The target is a DUF1292 domain-containing protein.

Target sequence: MDPFNIKTGFGEHEVTLTILPHENGYYKVIYFGGVLGAVRYENDTDLWEVVPPEEVEAGDLPLYQDDLSGDRLKIVLDEETVDEIGEEIEQMINQK

Starting nanobody, numbered sequentially along its chain: EVQLVESGGGLVQAGGSLRLSCVASGIIPSSNFNAWYRQPPGNERDWVATIVDDEIYYADSVKGRFTVSRDNAKNTLYLQMNSLEPEDTATYYCWDLTYEIWGQGTLVTVSS

Computed backbone of the complex, before any changes:
């Protein structure tokens, strides 16, 4: 499956994340050219969860570095954010 | 086997312009998903710009000076760099998100 963008909201703000599907069944989350982490649907919990960093094949891309200027919305892969990312991924996967 | 080849780098005076090209060779990828990165001498590789589904995003340091474009008929990604500064000196790499591959790089040197 090719990479795709998703848009997710944070109050009055909207951010675009680039999702890179991985053959091991997880999705790398890329923000401004850096890897924030990865997410995967877990059948055991029936939830989208953060993939432990040791399981992620980072490849050659840099890890995401915070914007010190403060103009860029800070994104943390907490439960709420991961759930929203997962819903957007499901929408893309289920298109026919 | 897919390879990316960057070209167009060189020596330019501050305030000048350069246009970089990235051409896919081998099996031509159907890529709407490319990025430019750069590596200043002795430093880590920094993100410059990404194009995904015709949406283009730029690093703050280059916004307004650099422009990404793509010619799908030629499988070529371009980076137009204007108002170059010595801090833009780096080896510039293109990257394909689909195949997760890098080009060999093209050196840009901006003299004061």
């Amino acid at each position: 499956m090719d990479p795709f963008n998703i848009k997710t909201g944070f109050g009055e703000h909207e951010v675009t994340l680039t999702i890179l599907p991985h053959e091991n069944g997880y999705y790398k989350v890329i923000y401004f050219g850096g890897v924030l982490g990865a997410v995967r649907y877990e059948n055991d919990t029936d939830l989208w969860e953060v993939v432990p960093p040791e399981e992620v094949e980072a490849g050659d891309l840099p890890l995401y570095q915070d914007d010190l200027s403060g103009d860029r919305l800070k994104i943390v892969l907490d439960e709420e954010t991961v759930d929203e990312i997962g819903e957007e991924i499901e929408q893309m996967i289920n298109q026919k | 086997e897919v390879q990316l080849v960057e070209s167009g780098g060189g020596l330019v005076q501050a305030g000048g312009s350069l246009r970089l090209s990235c051409v896919a060779s081998g099996i031509i990828p159907s890529s709407n998903f490319n990025a430019w990165y750069r590596q200043p001498p002795g430093n880590e590789r920094d993100w410059v710009a990404t194009i995904v589904d015709d949406e283009i995003y730029y690093a703050d340091s280059v916004k307004g000076r650099f422009t990404v474009s793509r010619d799908n008929a030629k499988n070529t990604l371009y980076l137009q760099m204007n108002s170059l500064e010595p801090e833009d000196t780096a080896t510039y790499y293109c990257w394909d998100l689909t195949y997760e591959i890098w080009g060999q790089g093209t050196l840009v040197t901006v003299s004061s």

Every structure and outcome described here comes from computational prediction, not from measurement.

The first mutant, V52S, replaces a CDR2 valine that rests against target N5. It is predicted to boost binding and becomes the incumbent, the design on which further substitutions are made. The serine hydrogen-bonds to N5, which suggests that a small polar group suits this amide better than a hydrocarbon does. Contacts also shift elsewhere: binder E55 gains a hydrogen bond to target T16, while binder E100 loses its salt bridge to target K28.

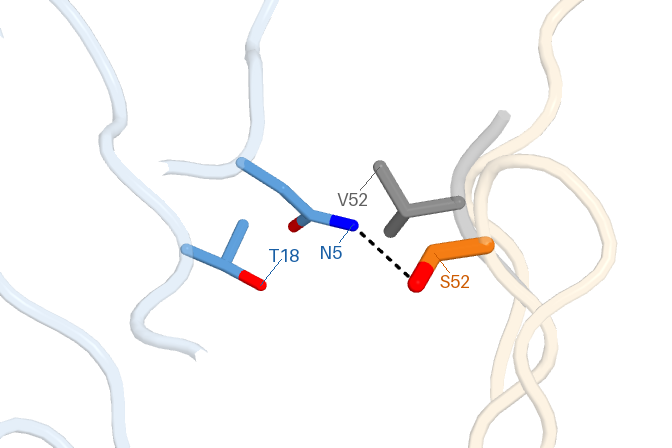
V52S is shown near target N5 and T18, with the old side chain gray, the new one orange and target residues blue. The close-ups each come from a single predicted structure, whose polar contacts are dashed; a bond that most other predictions lack is treated as absent in the text.

F33R+D53L changes a CDR1 phenylalanine lying against target P3, F4, N5 and T18, along with a CDR2 aspartate that has no consistent partner. Predicted binding diminishes sharply, and the incumbent stays. The mutant cannot be placed reliably on the target. Trading a well-surrounded ring for a long, charged chain is a plausible cause, although the two substitutions cannot be judged separately.

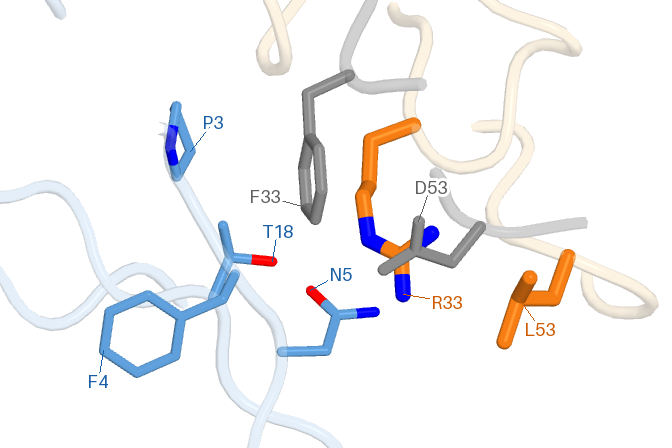
F33R+D53L is shown with target P3, F4, N5 and T18.

In Y58I+L97G, the original CDR2 tyrosine only grazes target F32, whereas the CDR3 leucine sits against target P3, L20 and I30. The pair leaves predicted binding essentially unchanged and is not kept. I58 makes no lasting contact, G97 scarcely reaches P3, and binder T98 loses its contact with that proline. The contacts do not explain why giving up this nonpolar packing costs so little.

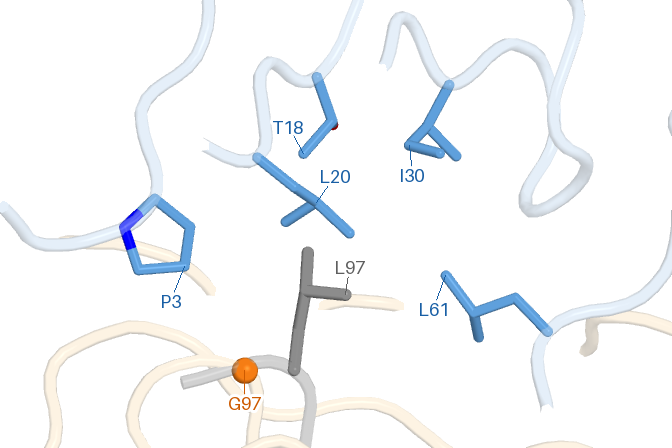
L97G is shown with target P3, T18, L20, I30 and L61.

W95K+L97A alters the same leucine together with a CDR3 tryptophan that covers target D60 and L61. This mutant is predicted to diminish binding greatly and is set aside. No dependable bound arrangement emerges. Since glycine is tolerated at position 97 in the preceding mutant, suspicion falls on the charged lysine replacing a broad ring, but this pair does not isolate it.

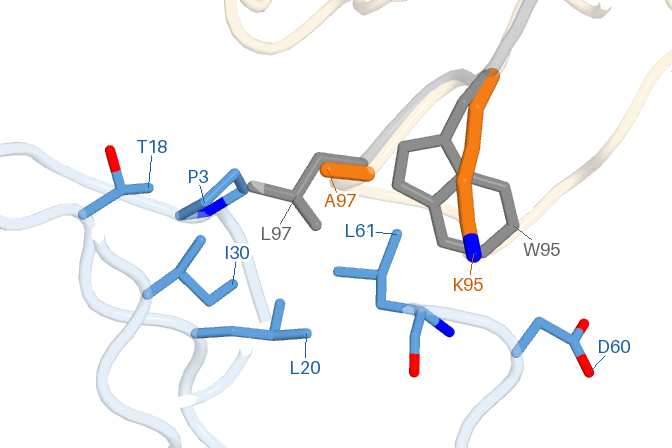
W95K+L97A is laid onto the earlier design's pose, beside target P3, T18, L20, I30, D60 and L61.

F33H+D53E returns to the phenylalanine against target P3, F4, N5 and T18 and to the unengaged aspartate. A large boost in binding is predicted, making this the new incumbent. H33 keeps ring contact with P3 and F4 and adds a hydrogen bond to the P3 backbone. E53 lies against N5 and hydrogen-bonds to its backbone, while binder S52 gains a backbone hydrogen bond with N5. Histidine's polar ring and glutamate's extra reach appear to complete a network along the target's N-terminal segment, though neither can be credited alone.

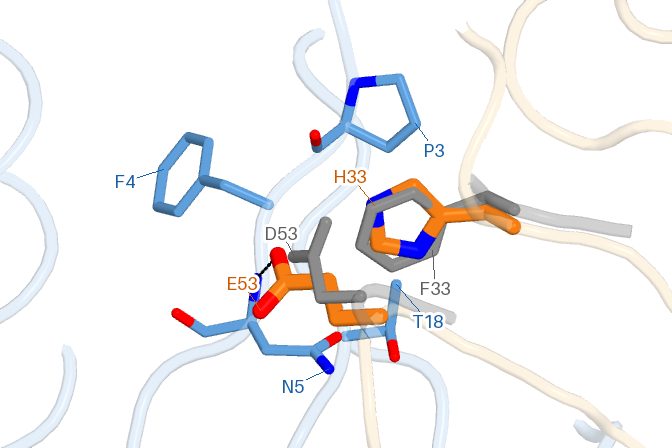
F33H+D53E is shown with target P3, F4, N5 and T18.

Y57E replaces a CDR2 tyrosine that leans on target F32. The substitution is predicted to diminish binding and is dropped. Glutamate still touches F32, and binder H33 trades its hydrogen bond to the target P3 backbone for one to N5. A carboxylate is probably a poorer partner for a phenyl ring than another aromatic side chain is.

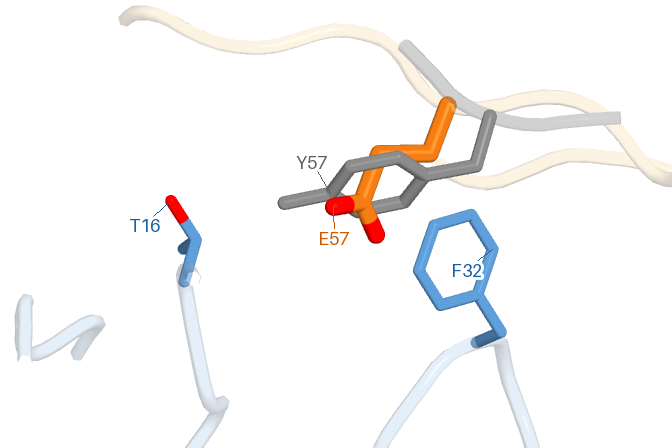
Y57E is shown with target T16 and F32.

W95Y puts tyrosine in place of the tryptophan over target D60 and L61. Predicted binding holds steady, and the incumbent keeps its tryptophan. Tyrosine covers the same residues, and the binder's own D60 gains a hydrogen bond to the backbone of target G70. A smaller aromatic face seems sufficient here.

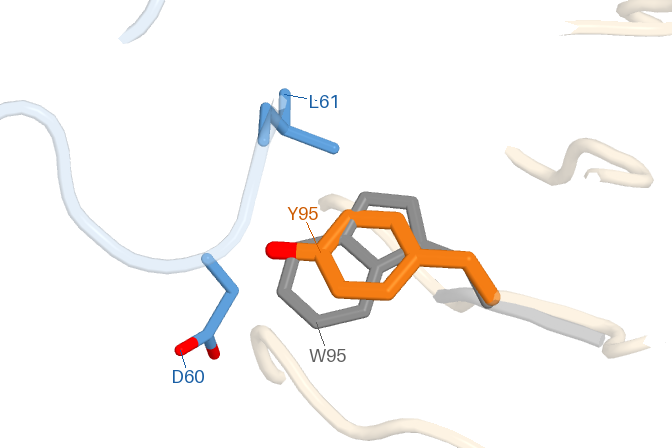
W95Y is shown with target D60 and L61.

Y57T exchanges the tyrosine beside target F32 for a short, uncharged residue. Binding is expected to diminish, so the tyrosine stays. Threonine also contacts F32, with no changes elsewhere. Because neutral and acidic replacements both fall short, loss of the aromatic ring is a likelier explanation than charge alone.

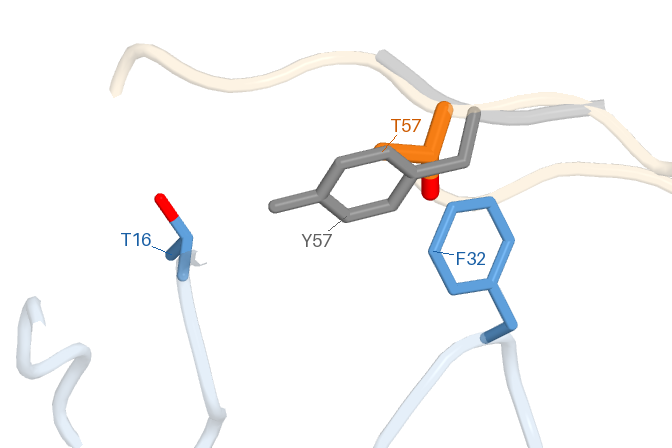
Y57T is shown with target T16 and F32.

L97V shortens the leucine that meets target P3, L20 and I30. It diminishes predicted binding severely and is rejected. Valine keeps P3 and L20 but misses I30, and binder framework residues Y37 and W102 both lose contact with target L61, although the salt bridge from binder E100 to target K28 returns. Shortening alone is an unconvincing cause, given the tolerated glycine. Valine's branch next to the backbone may instead disturb the seating of the neighboring surface.

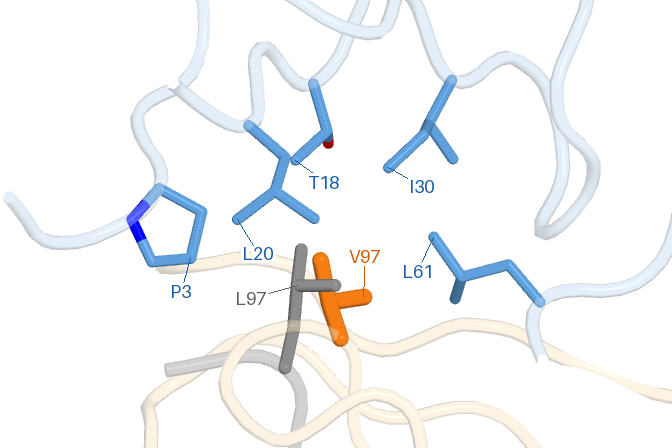
L97V is shown with target P3, T18, L20, I30 and L61.

E100Q removes the charge from a CDR3 glutamate that only brushes target L20. The mutant is predicted to boost binding and takes over as the incumbent. Glutamine settles against L20, with the other contacts unchanged. A neutral amide probably pays less than a carboxylate to shed water beside a nonpolar side chain.

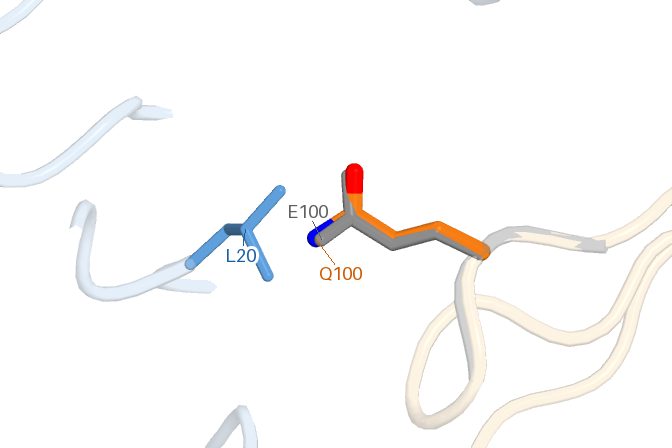
E100Q is shown with target L20.

N34L changes a CDR1 asparagine that has no regular contact with the target. There is no appreciable effect on predicted binding, and the substitution is not adopted. Leucine likewise finds no partner, which may explain the indifference. Binder S52 gains a hydrogen bond to target T18 without evident benefit.

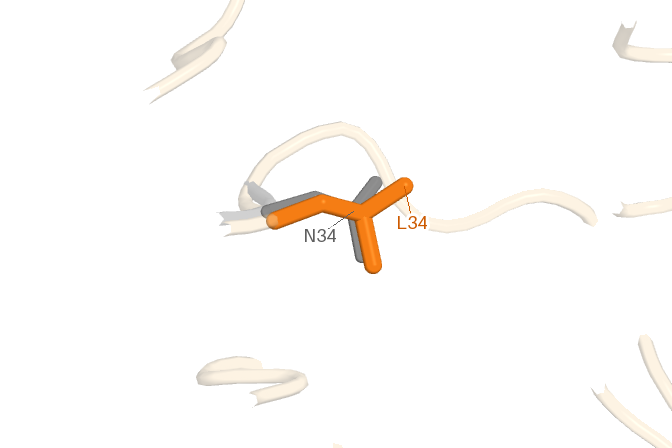
N34L is shown with no target residue close enough to draw.

S52V restores the starting valine in place of the serine that hydrogen-bonds to target N5. The reversion is predicted to diminish binding steeply, and serine is retained. Valine presses against target F4 and N5 and preserves the backbone hydrogen bond, but has no hydroxyl to offer. Binder H33 loses both its bond to the target P3 backbone and its contact with F4, and binder E53 no longer lies against N5. Serine thus seems to matter both for its own bond and for letting its neighbors fit.

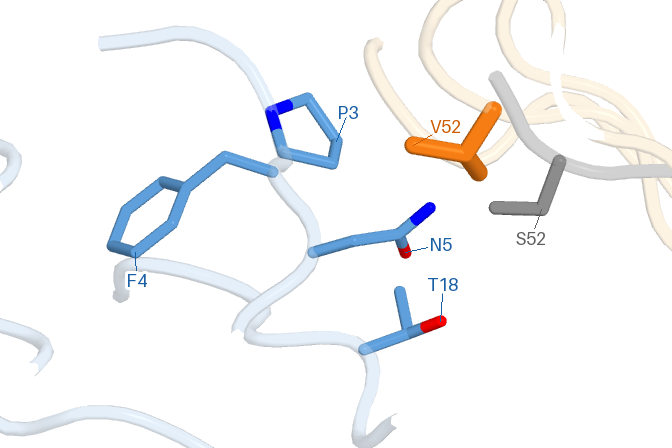
S52V is shown with target P3, F4, N5 and T18.

S52L+E55Q replaces that serine along with a CDR2 glutamate that forms a salt bridge to target K7 and touches T16. Modelled binding is greatly diminished, leaving the incumbent in place. L52 contacts target F4 and N5, and Q55 hydrogen-bonds to N5, but the K7 bridge is gone, as are the bonds from binder H33 and E53 to the target backbone. A new salt bridge from binder D60 to target R72 does not compensate. The resemblance to S52V suggests crowding at position 52, though the lost charge may contribute.

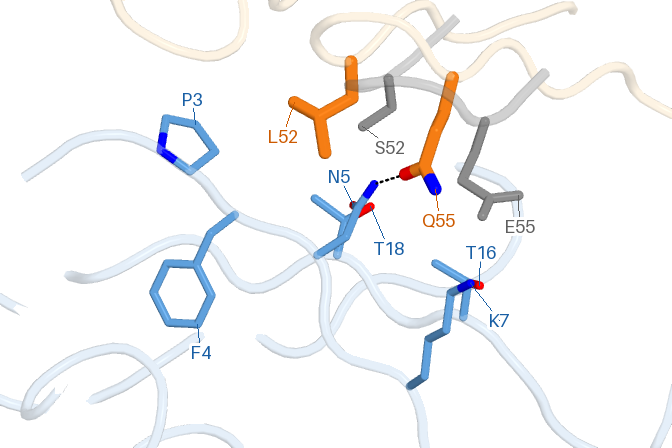
S52L+E55Q is shown with target P3, F4, N5, K7, T16 and T18.

Y58H alters the tyrosine at the fringe of target F32. Binding is predicted to stay about the same, and the mutant is not carried forward. Histidine makes no persistent contact. Together with the earlier isoleucine, this suggests that position 58 contributes little to recognition.

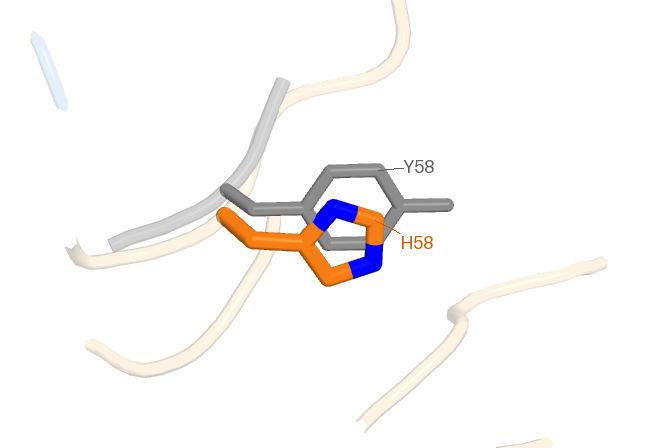
Y58H is shown with no target residue close enough to draw.

P29S replaces a CDR1 proline that has no stable partner on the target. Predicted binding is practically unaffected, so the incumbent stands. Serine is equally unengaged, and binder D60 loses a hydrogen bond to target S69, which appears to be dispensable.

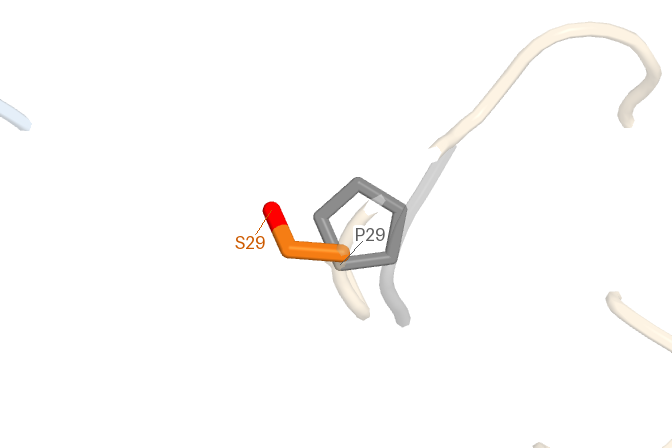
P29S is shown with no target residue close enough to draw.

L97F enlarges the leucine against target P3, L20 and I30. The prediction is for much diminished binding, and leucine remains. Phenylalanine keeps those partners and also reaches target L61, while the bond from binder D60 to target S69 lapses. Touching more residues need not mean fitting better. With the glycine and valine mutants in view, an ill-shaped side chain here may cost more than an absent one.

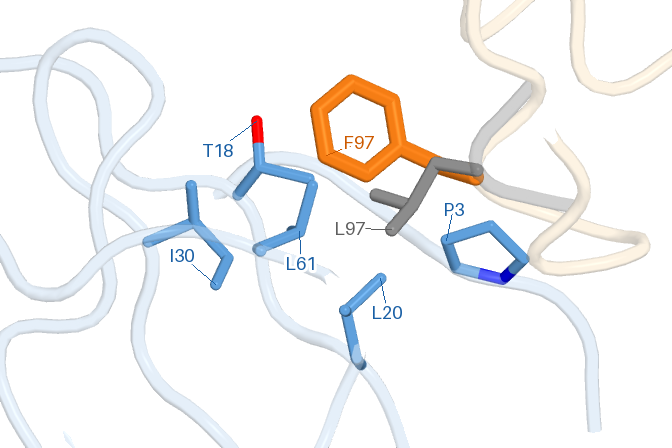
L97F is shown with target P3, T18, L20, I30 and L61.

W95R substitutes arginine for the tryptophan on target D60 and L61. It is predicted to diminish binding drastically and is discarded. The modelled complex is too uncertain for contacts to be assigned. Although the target aspartate might seem to invite a positive charge, the tyrosine, lysine and arginine mutants together suggest that this site depends on aromatic packing.

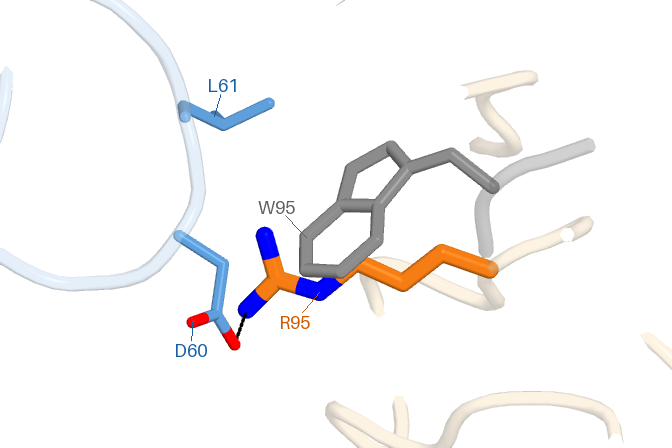
W95R is shown with target D60 and L61.

E53D+Q100R shortens the glutamate bonded to the backbone of target N5 and replaces the glutamine resting on target L20. Together they diminish predicted binding by a wide margin, and neither is kept. D53 still hydrogen-bonds to N5, but no longer to its backbone, while R100 retains L20 and bonds to the backbone of target P21. Binder S52 loses its backbone bond with N5, and binder H33 and T98 lose contact with target F4 and P3, respectively. The shorter acid may distort the polar network, or a charge beside L20 may again be costly; the pair cannot distinguish these.

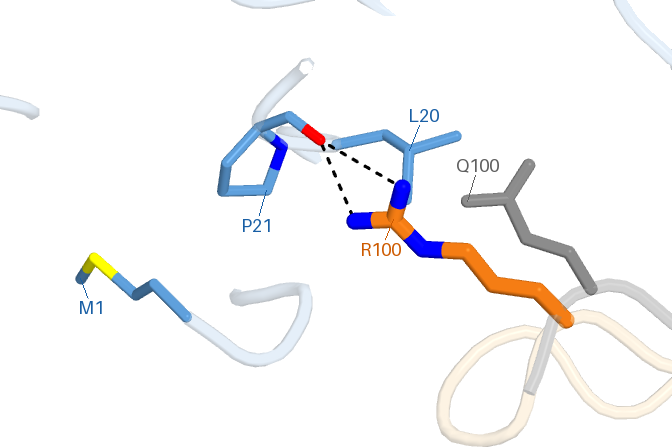
Q100R is shown with target M1, L20 and P21.

The best design overall is F33H+V52S+D53E+E100Q, which is predicted to boost binding greatly over the starting nanobody and has a confidently modelled interface.

Final sequence: EVQLVESGGGLVQAGGSLRLSCVASGIIPSSNHNAWYRQPPGNERDWVATISEDEIYYADSVKGRFTVSRDNAKNTLYLQMNSLEPEDTATYYCWDLTYQIWGQGTLVTVSS

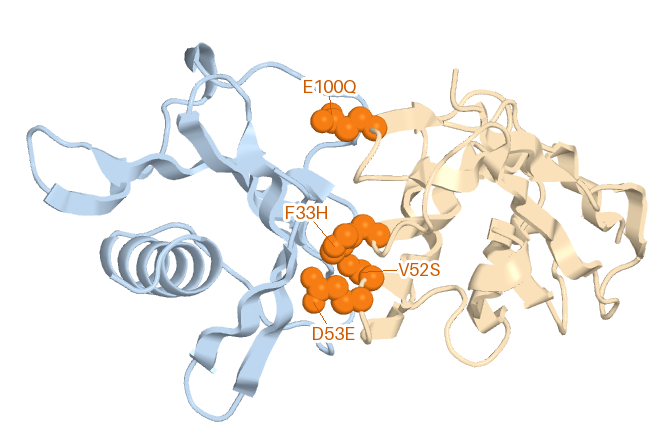
The final complex is shown with the target pale blue, the binder pale orange and the side chains that differ from the start as orange spheres.

The predictions favor a binder that meets target P3, F4 and N5 with closely fitted hydrogen-bonding groups: a small serine at position 52, and histidine at 33 paired with glutamate at 53. Nearby, binder E55 supplies a salt bridge to target K7, though its separate worth is untested. The nonpolar parts of the site favor an aromatic ring at binder position 57 against target F32, tryptophan or tyrosine at 95 over target D60 and L61, leucine rather than valine or phenylalanine at 97, and neutral glutamine at 100 beside target L20. Binder framework residues Y37, W47 and W102, never varied, complete the modelled surface over target F32, G33 and D60 to P62.

The predictions disfavor aliphatic bulk at binder position 52, loss of the ring at 57 and positive charge at 95, as well as the combinations F33R+D53L and E53D+Q100R. Binder positions 29, 34 and 58 tolerate the substitutions tried but offer no predicted gain.